Redesigning a minibinder against the flagellar protein FliS

The binder covered a largely helical surface of FliS, a flagellar protein from an unclassified member of the Planctomycetota. Leucines, valines and aromatic rings made much of that surface hydrophobic, with charged and polar side chains among them.

Target sequence: MSSKNPVAAYQETSLESAPPIKIVRLLYQSAIRRMEQARRLELPAQVAAFNEAIAKSDAIVTELRFSLDHSHSPDLCQRLEGLYLFVEERLGLAMGERNGEHLLPALTVMRTLLDAWEQVELQVGQAA

Starting binder, 76 residues: MISYFDAFLALLDRLDDNPPGGLGEFLADRRDDDDDDDERRRRRRRRRREAEREAGEKGLLAYLRRIARRFLAARR

Computed backbone of the complex, before any changes:
């Protein structure tokens, strides 16, 4: 019996038939929500939950960066890589300094990228 | 008739135009620029953008598929 958290199991059922752009949008939304959650936690009392939320967001962003293939569209990949590295730096600073304010610029970057993916999803989804 | 690639690039350009705190400095530190003006970079970008549209669209779709494959595989 495979081990699943309840949220992942629920989303897995929806994701089995989802086009790739929808999966990417949901990953962005998850990373953003975890950063937003981290900013709402009381420090230092909730530092464990703060670190966990940041680590989970960081894992998503790192995976997004490692999925880049610079042999195709190198200029685009370099732009995305720089943005992902900035977000990862902010996540690290937030955790190391125990200060969620570092996350505000990272959230702006991620929200702007989410808007871009939503535009792609509208155009690609219409082509069904 | 704006392609999804053009729309995506336009949203990335918003970050260049209005970078959130620290982003502009972070990206400048990664650039290998001397005192070359921005106009030369903008001209190269324009010419490259037209040549890159078809390759960029294919690259973007391949990127999306790779993310999805790796995410779904990691659940196992």

Binder helices 1 and 4 both touched target W117, while helix 2 lay against target F86. Every structure and binding effect described here was predicted by computer, and none was measured at the bench. A script chose the substitutions, always in the binder, and applied each set to the best design so far, the incumbent.

Design 1 combined F8W, P20Y and R75L. Binder F8 had nestled among target L76, L80, A116, W117 and V120, binder P20 had met target P105 and T108, and R75 had paired with target E12. Had these been adopted, the predicted hold on FliS would have been weaker. W8 gained target L113 and a backbone hydrogen bond but left L76 and V120, Y20 added target L104, and L75 lost the salt bridge. The losses may have outweighed the gains.

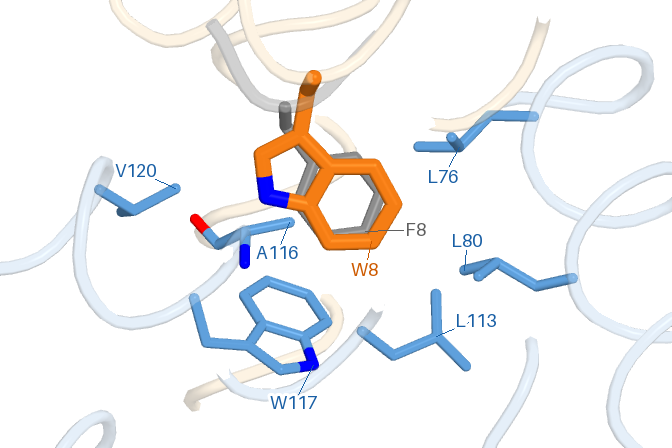
F8W near target A116 and W117, with the old side chain gray, the new one orange and target residues blue. The close-ups each come from a single predicted structure, whose polar contacts are dashed; only those that persist from model to model count as bonds in the text.

Design 2 carried L12Y, L64K and R75I. Binder L12 had leaned on target R79, and binder L64 on target I21, V24 and W117. The set greatly weakened predicted binding. No reliable bound arrangement emerged, though putting a charged lysine against hydrophobic side chains was a plausible cost.

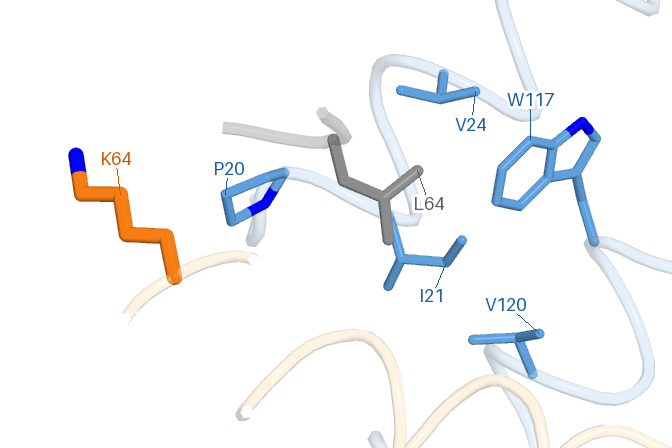
L64K laid onto the incumbent's pose, beside target I21, V24 and W117.

Design 3 tried F8M, P20N and L60W. Binder F8 and L60 had shared target W117, while the proline sat in a loop. Frankly, this one looked like a large step backward in the predictions. The binder could not be placed with confidence, so disturbed packing around target W117 was only a guess at the cause.

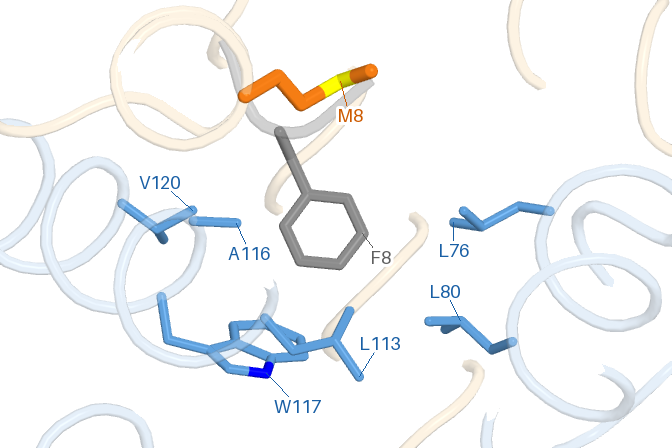
F8M laid onto the incumbent's pose, among target L80, A116 and W117.

Design 4 introduced L11W, L12F and G56Y. In helix 1, L11 had touched target D115, A116 and Q119, and L12 had made a backbone hydrogen bond with target R79; G56 in helix 4 had grazed target S73. With these in place, the modelled binder underperformed the incumbent. W11 kept the same partners, F12 added target L80, L83 and L113 but lost the hydrogen bond, and Y56 reached target L76. The wider packing did not explain the decline.

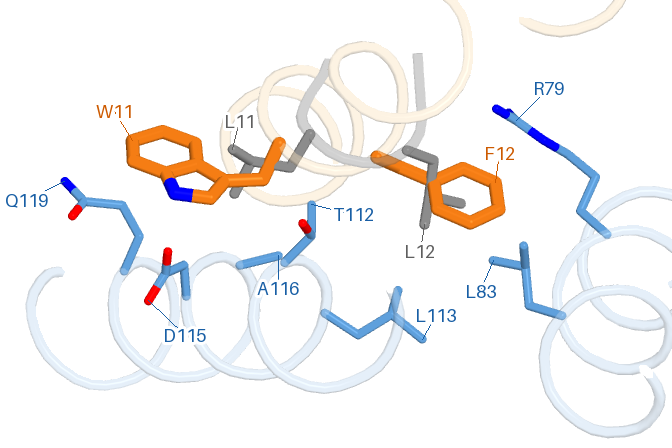
L12F and L11W beside target R79, L83, D115 and A116.

Design 5 combined F8Y, L60M and R75K, changing two neighbours of target W117 and the partner of target E12. Adopting them was predicted to loosen the hold greatly. There was no trustworthy pose to inspect. Each change was conservative, but the tyrosine hydroxyl may have been costly to bury.

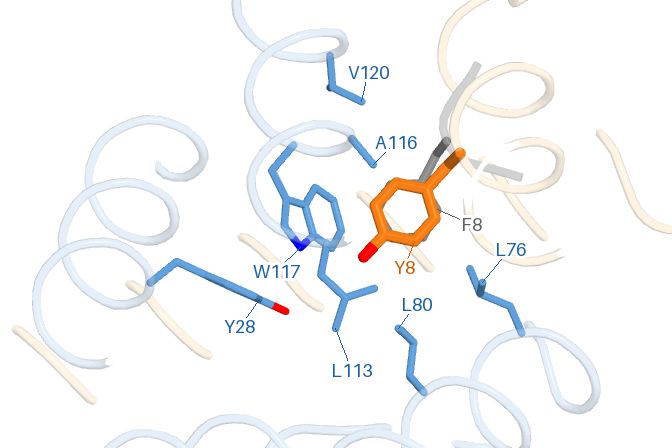
F8Y among target L76, L80 and W117.

Design 6 carried F8M, R14Y and F26K. Besides F8 in its pocket, these affected R14, which had brushed target D115, and F26, which had covered target L85, F86 and E89 from helix 2. They sharply weakened computed binding. The placement was uncertain, but removing aromatic rings from two hydrophobic patches probably hurt.

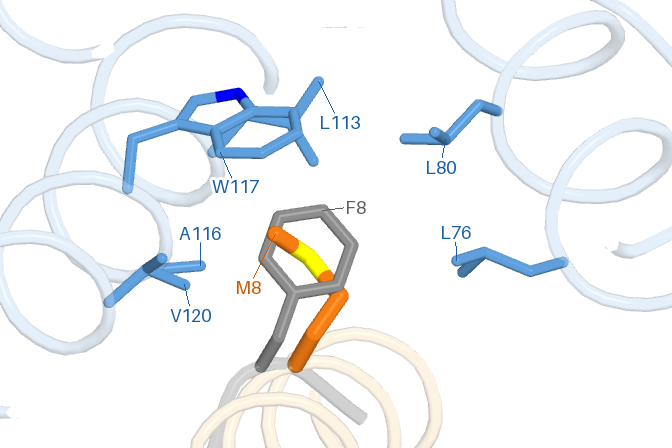
F8M near target L113, A116 and W117.

Design 7 tried L15Y, F26I and E52N. Binder L15 had fitted among target L83, V109 and T112, F26 had rested on target F86, and E52 had faced the like-charged target D75. The prediction, candidly, was a major setback. No dependable structure resulted; perhaps tyrosine was too large or polar for the leucine's niche.

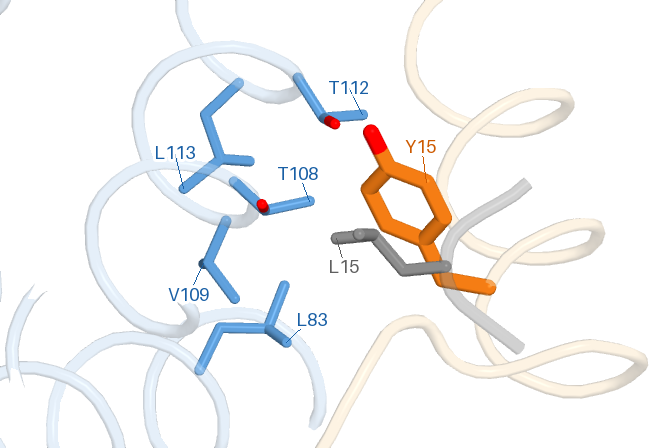
L15Y laid onto the incumbent's pose, among target L83, V109 and T112.

Design 8 introduced L12Y, Y63F and R75D. Binder Y63, in helix 4, had hydrogen-bonded to target Y84 and the backbone of target L64, while L12 and R75 had met target R79 and E12. So altered, the modelled binder fell far behind the incumbent. F63 packed against target W117 without those bonds, Y12 spread onto nearby target leucines, and D75 found no stable partner. Binder D13 also lost its salt bridge to target R79. Losing both salt bridges may have mattered, but no substitution was isolated.

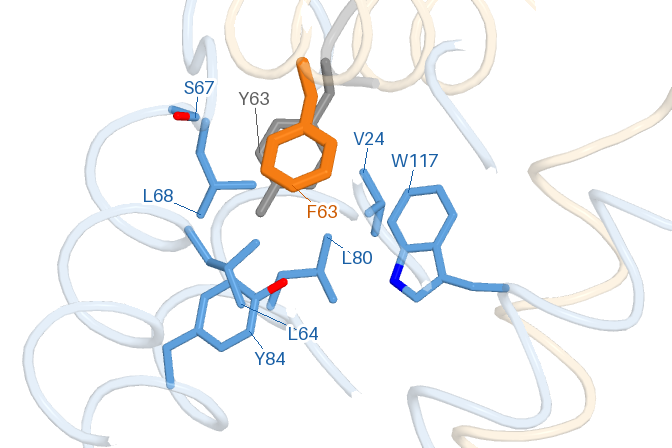
Y63F among target L64, L68, Y84 and W117.

Design 9 combined R66N, A68I and R75N in helix 4. The arginines had paired with target D69 and E12, and A68 had touched target P20 and I23. Were these adopted, a weaker grip would be expected. I68 reached nothing new and N66 kept only a hydrogen bond to the backbone of target S67. Neutral asparagines could not replace the salt bridges, which was the likeliest cost.

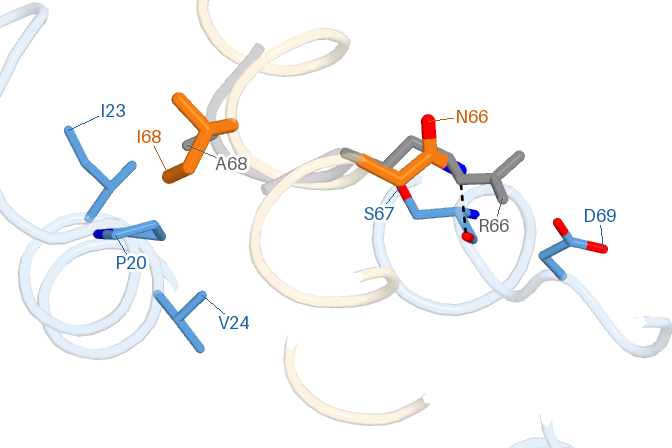
R66N and A68I beside target P20, I23, S67 and D69.

Design 10 carried F8Y, L11W and I67S. Binder F8 and L11 had shared target A116, and I67 had pressed on target V24 and L64. Together they reduced predicted binding. Y8 lost target L80, W11 lost target Q119, and the serine scarcely reached FliS, suggesting that hydrophobic packing had thinned.

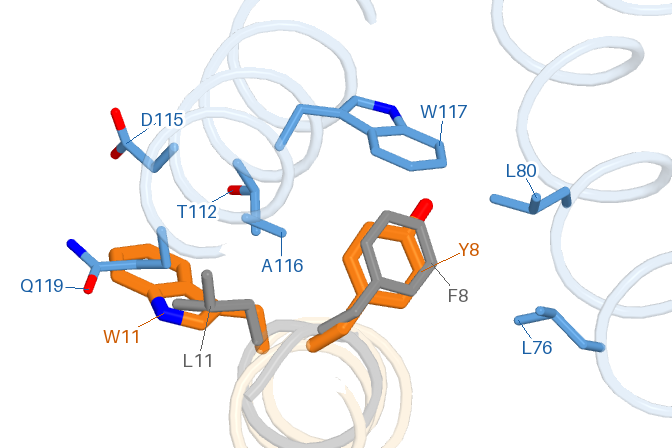
F8Y and L11W near target L76, D115, A116 and W117.

Design 11 tried L9D, L64M and I67H. Binder L9 had skimmed target L76 and R79, while binder L64 and I67 had both met target V24. In truth, the computed result looked like a long step back. The complex was too uncertain to read, although polar histidine may have suited the isoleucine's hydrophobic site poorly.

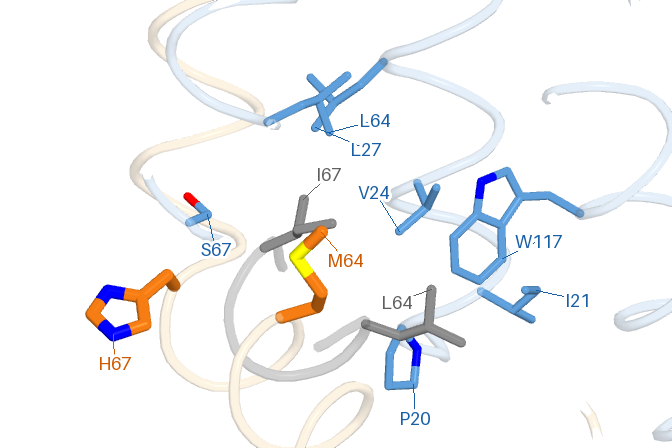
L64M and I67H near target I21, V24 and L64.

Design 12 introduced G59A, Y63F and L64A in helix 4. G59 had grazed target H72 and S73, Y63 had bonded to target Y84, and binder L64 had covered target I21, V24 and W117. With these in place, the binder was predicted to outbind the incumbent, and all three were carried forward. A59 stayed marginal, F63 packed against target Y84 and W117, and A64 met target P20 and I21. Binder E52 no longer sat near target D75. Smaller side chains may have let the helix settle better, and the tyrosine's hydrogen bonds appeared dispensable here.

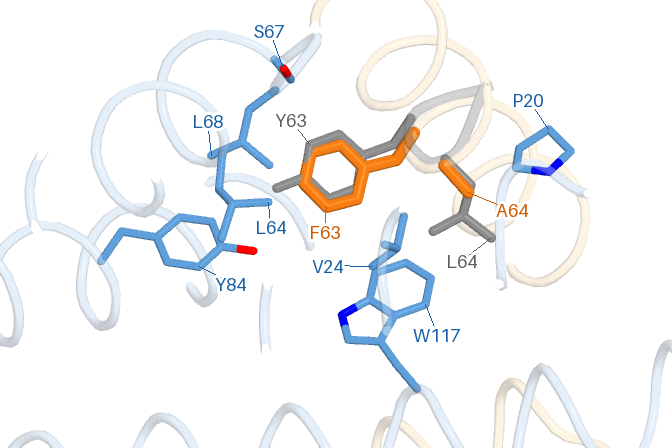
Y63F and L64A among target P20, L68, Y84 and W117.

Design 13 combined L27F, I67M and R70E. Binder L27 had rested on target G82, I67 had lain by target V24, and R70 had bonded to target E63 and S67. Had the set been kept, the modelled hold would have been far weaker. F27 and M67 both widened their contacts, but E70 put a negative charge beside target E63. Turning attraction into repulsion probably outweighed the added packing.

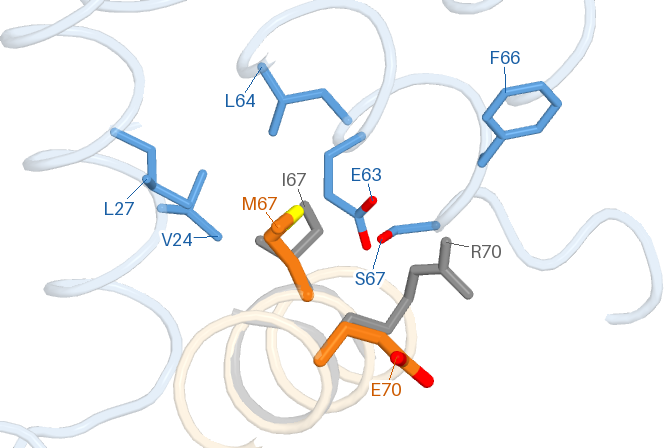
I67M and R70E beside target V24, E63 and S67.

Design 14 carried Y4F, D16Y and G21L. Binder Y4 had lain on target V120, Q123 and V124, D16 had paired with target R79, and loop residue G21 had brushed target F86. They left predicted binding about unchanged, and the incumbent stayed. F4 kept the same contacts and L21 remained peripheral. Y16 packed against target R79 and L83 and bonded to the former's backbone, perhaps offsetting the lost salt bridge.

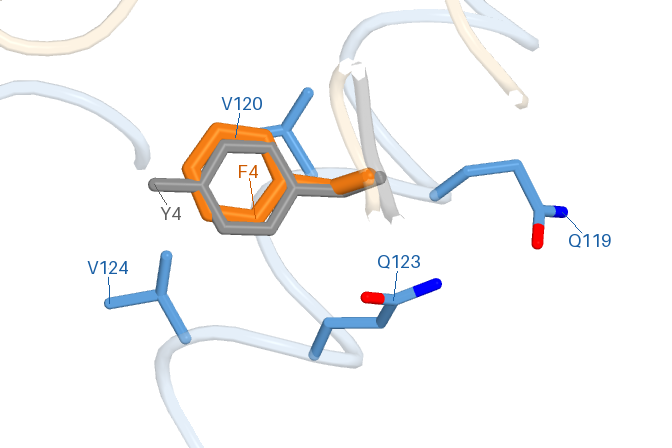
Y4F beside target V120, Q123 and V124.

Design 15 tried L12Q, L60W and R70S. Binder L12 had touched target R79 and L80, L60 had met target L76 and W117, and R70 had paired with target E63. Honestly, the prediction looked much worse. No credible pose was found; lost hydrophobic contact, crowding and a missing charge pair were all possible causes.

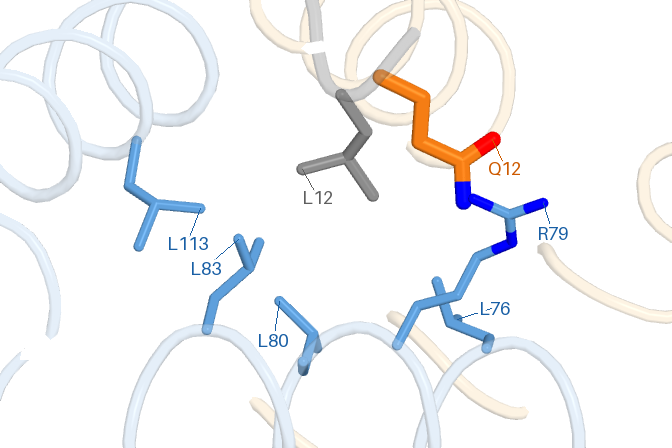
L12Q near target R79, L80 and L83.

Design 16 introduced Y4W, L11A and R45F. Binder Y4 had covered target V120 and V124, L11 had touched target T112, D115 and A116, and R45 in helix 3 had lacked a steady partner. Thus changed, the modelled binder surpassed the incumbent and replaced it. W4 kept the tyrosine's contacts, A11 hardly reached FliS, and F45 met target D75. A broader ring and less bulk further along might have seated helix 1 better, though the credit could not be divided.

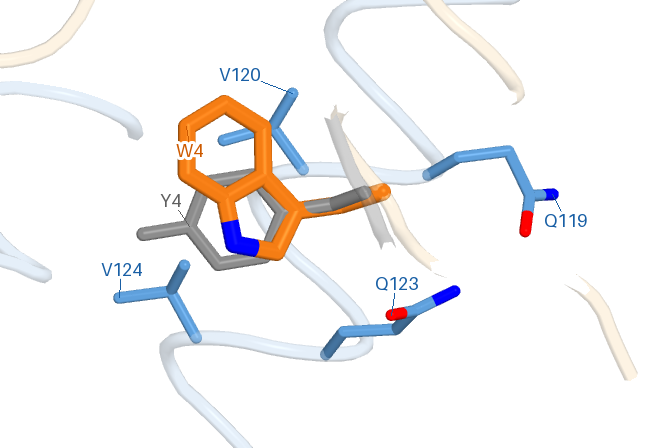
Y4W beside target Q119, V120, Q123 and V124.

Design 17 combined M1N, A7I and A68Y. Binder M1 had grazed target Q123, A7 had touched target Q119, and A68 had met target P20. Adopting them was predicted to tighten the hold, so this became the incumbent. N1 settled on target Q123, I7 added target A116 and V120, and Y68 spanned target P19, P20 and I23. Binder W4 traded target Q123 for I21, and binder R14 paired with target D115. Both alanines had probably left hydrophobic surface uncovered.

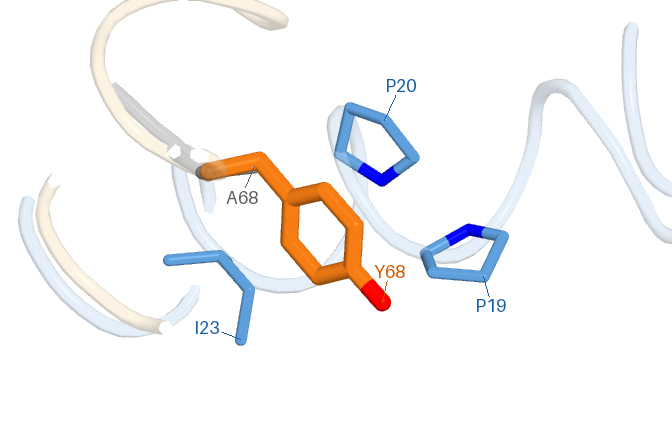
A68Y beside target P19, P20 and I23.

Design 18 carried L15H, F26Y and Y68W. Binder L15 had sat among target L83, V109 and T112, F26 on target F86, and Y68 across the two target prolines. The set greatly weakened predicted binding. H15 lost target L83, W68 lost target P19, and binder L27 left target G82, while Y26 kept its partners. A polar ring at position 15 was again a reasonable suspect.

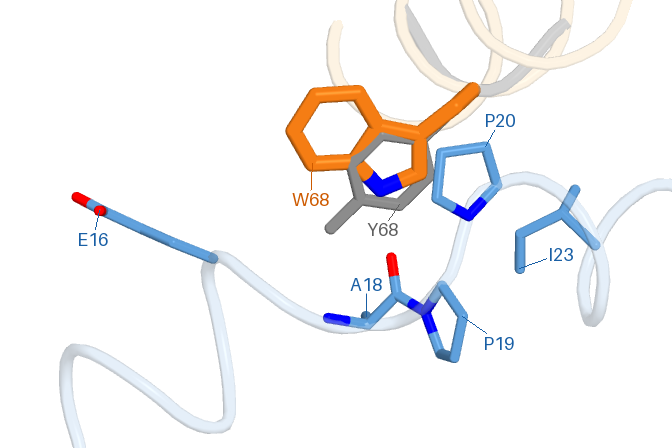
Y68W near target P19, P20 and I23.

The best design overall was design 17, predicted to bind far better than the start. It had accumulated M1N, Y4W, A7I, L11A, R45F, G59A, Y63F, L64A and A68Y.

Final sequence: NISWFDIFLAALDRLDDNPPGGLGEFLADRRDDDDDDDERRRRRFRRRREAEREAGEKALLAFARRIYRRFLAARR

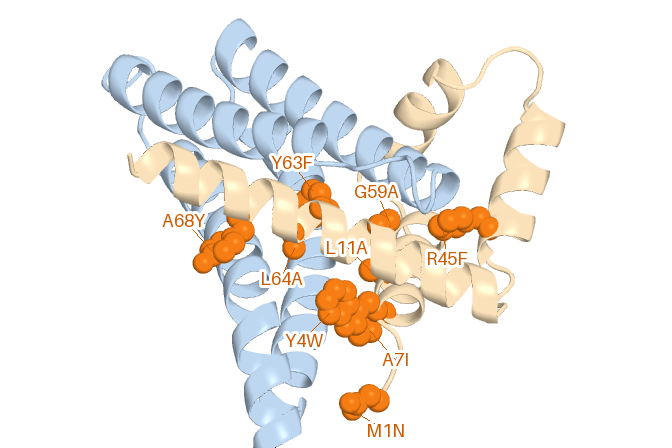
The whole final complex, with FliS pale blue, the binder pale orange and side chains that differ from the start as orange spheres.

The predictions favored a hydrophobic core, with binder F8, L60 and F63 around target W117, binder L12, L15 and L23 around target L83, and binder F26 on target F86. Further out, they favored an aromatic ring at binder position 4 and isoleucine at 7 against target V120, isoleucine at 67 against target V24, and tyrosine at 68 over target P19 and P20. Alanine sufficed at 11 and 64. Complementary charges completed the interface, with binder R14, D16, R66 and R70 facing target D115, R79, D69 and E63, respectively.

The predictions disfavored designs that replaced binder F8 or L60, put polar or charged groups at 12, 15, 64 or 67, or removed the arginines at 66, 70 or 75, although R75 made no clear contact in the final model. Because substitutions always came in groups, each of these preferences remained an inference.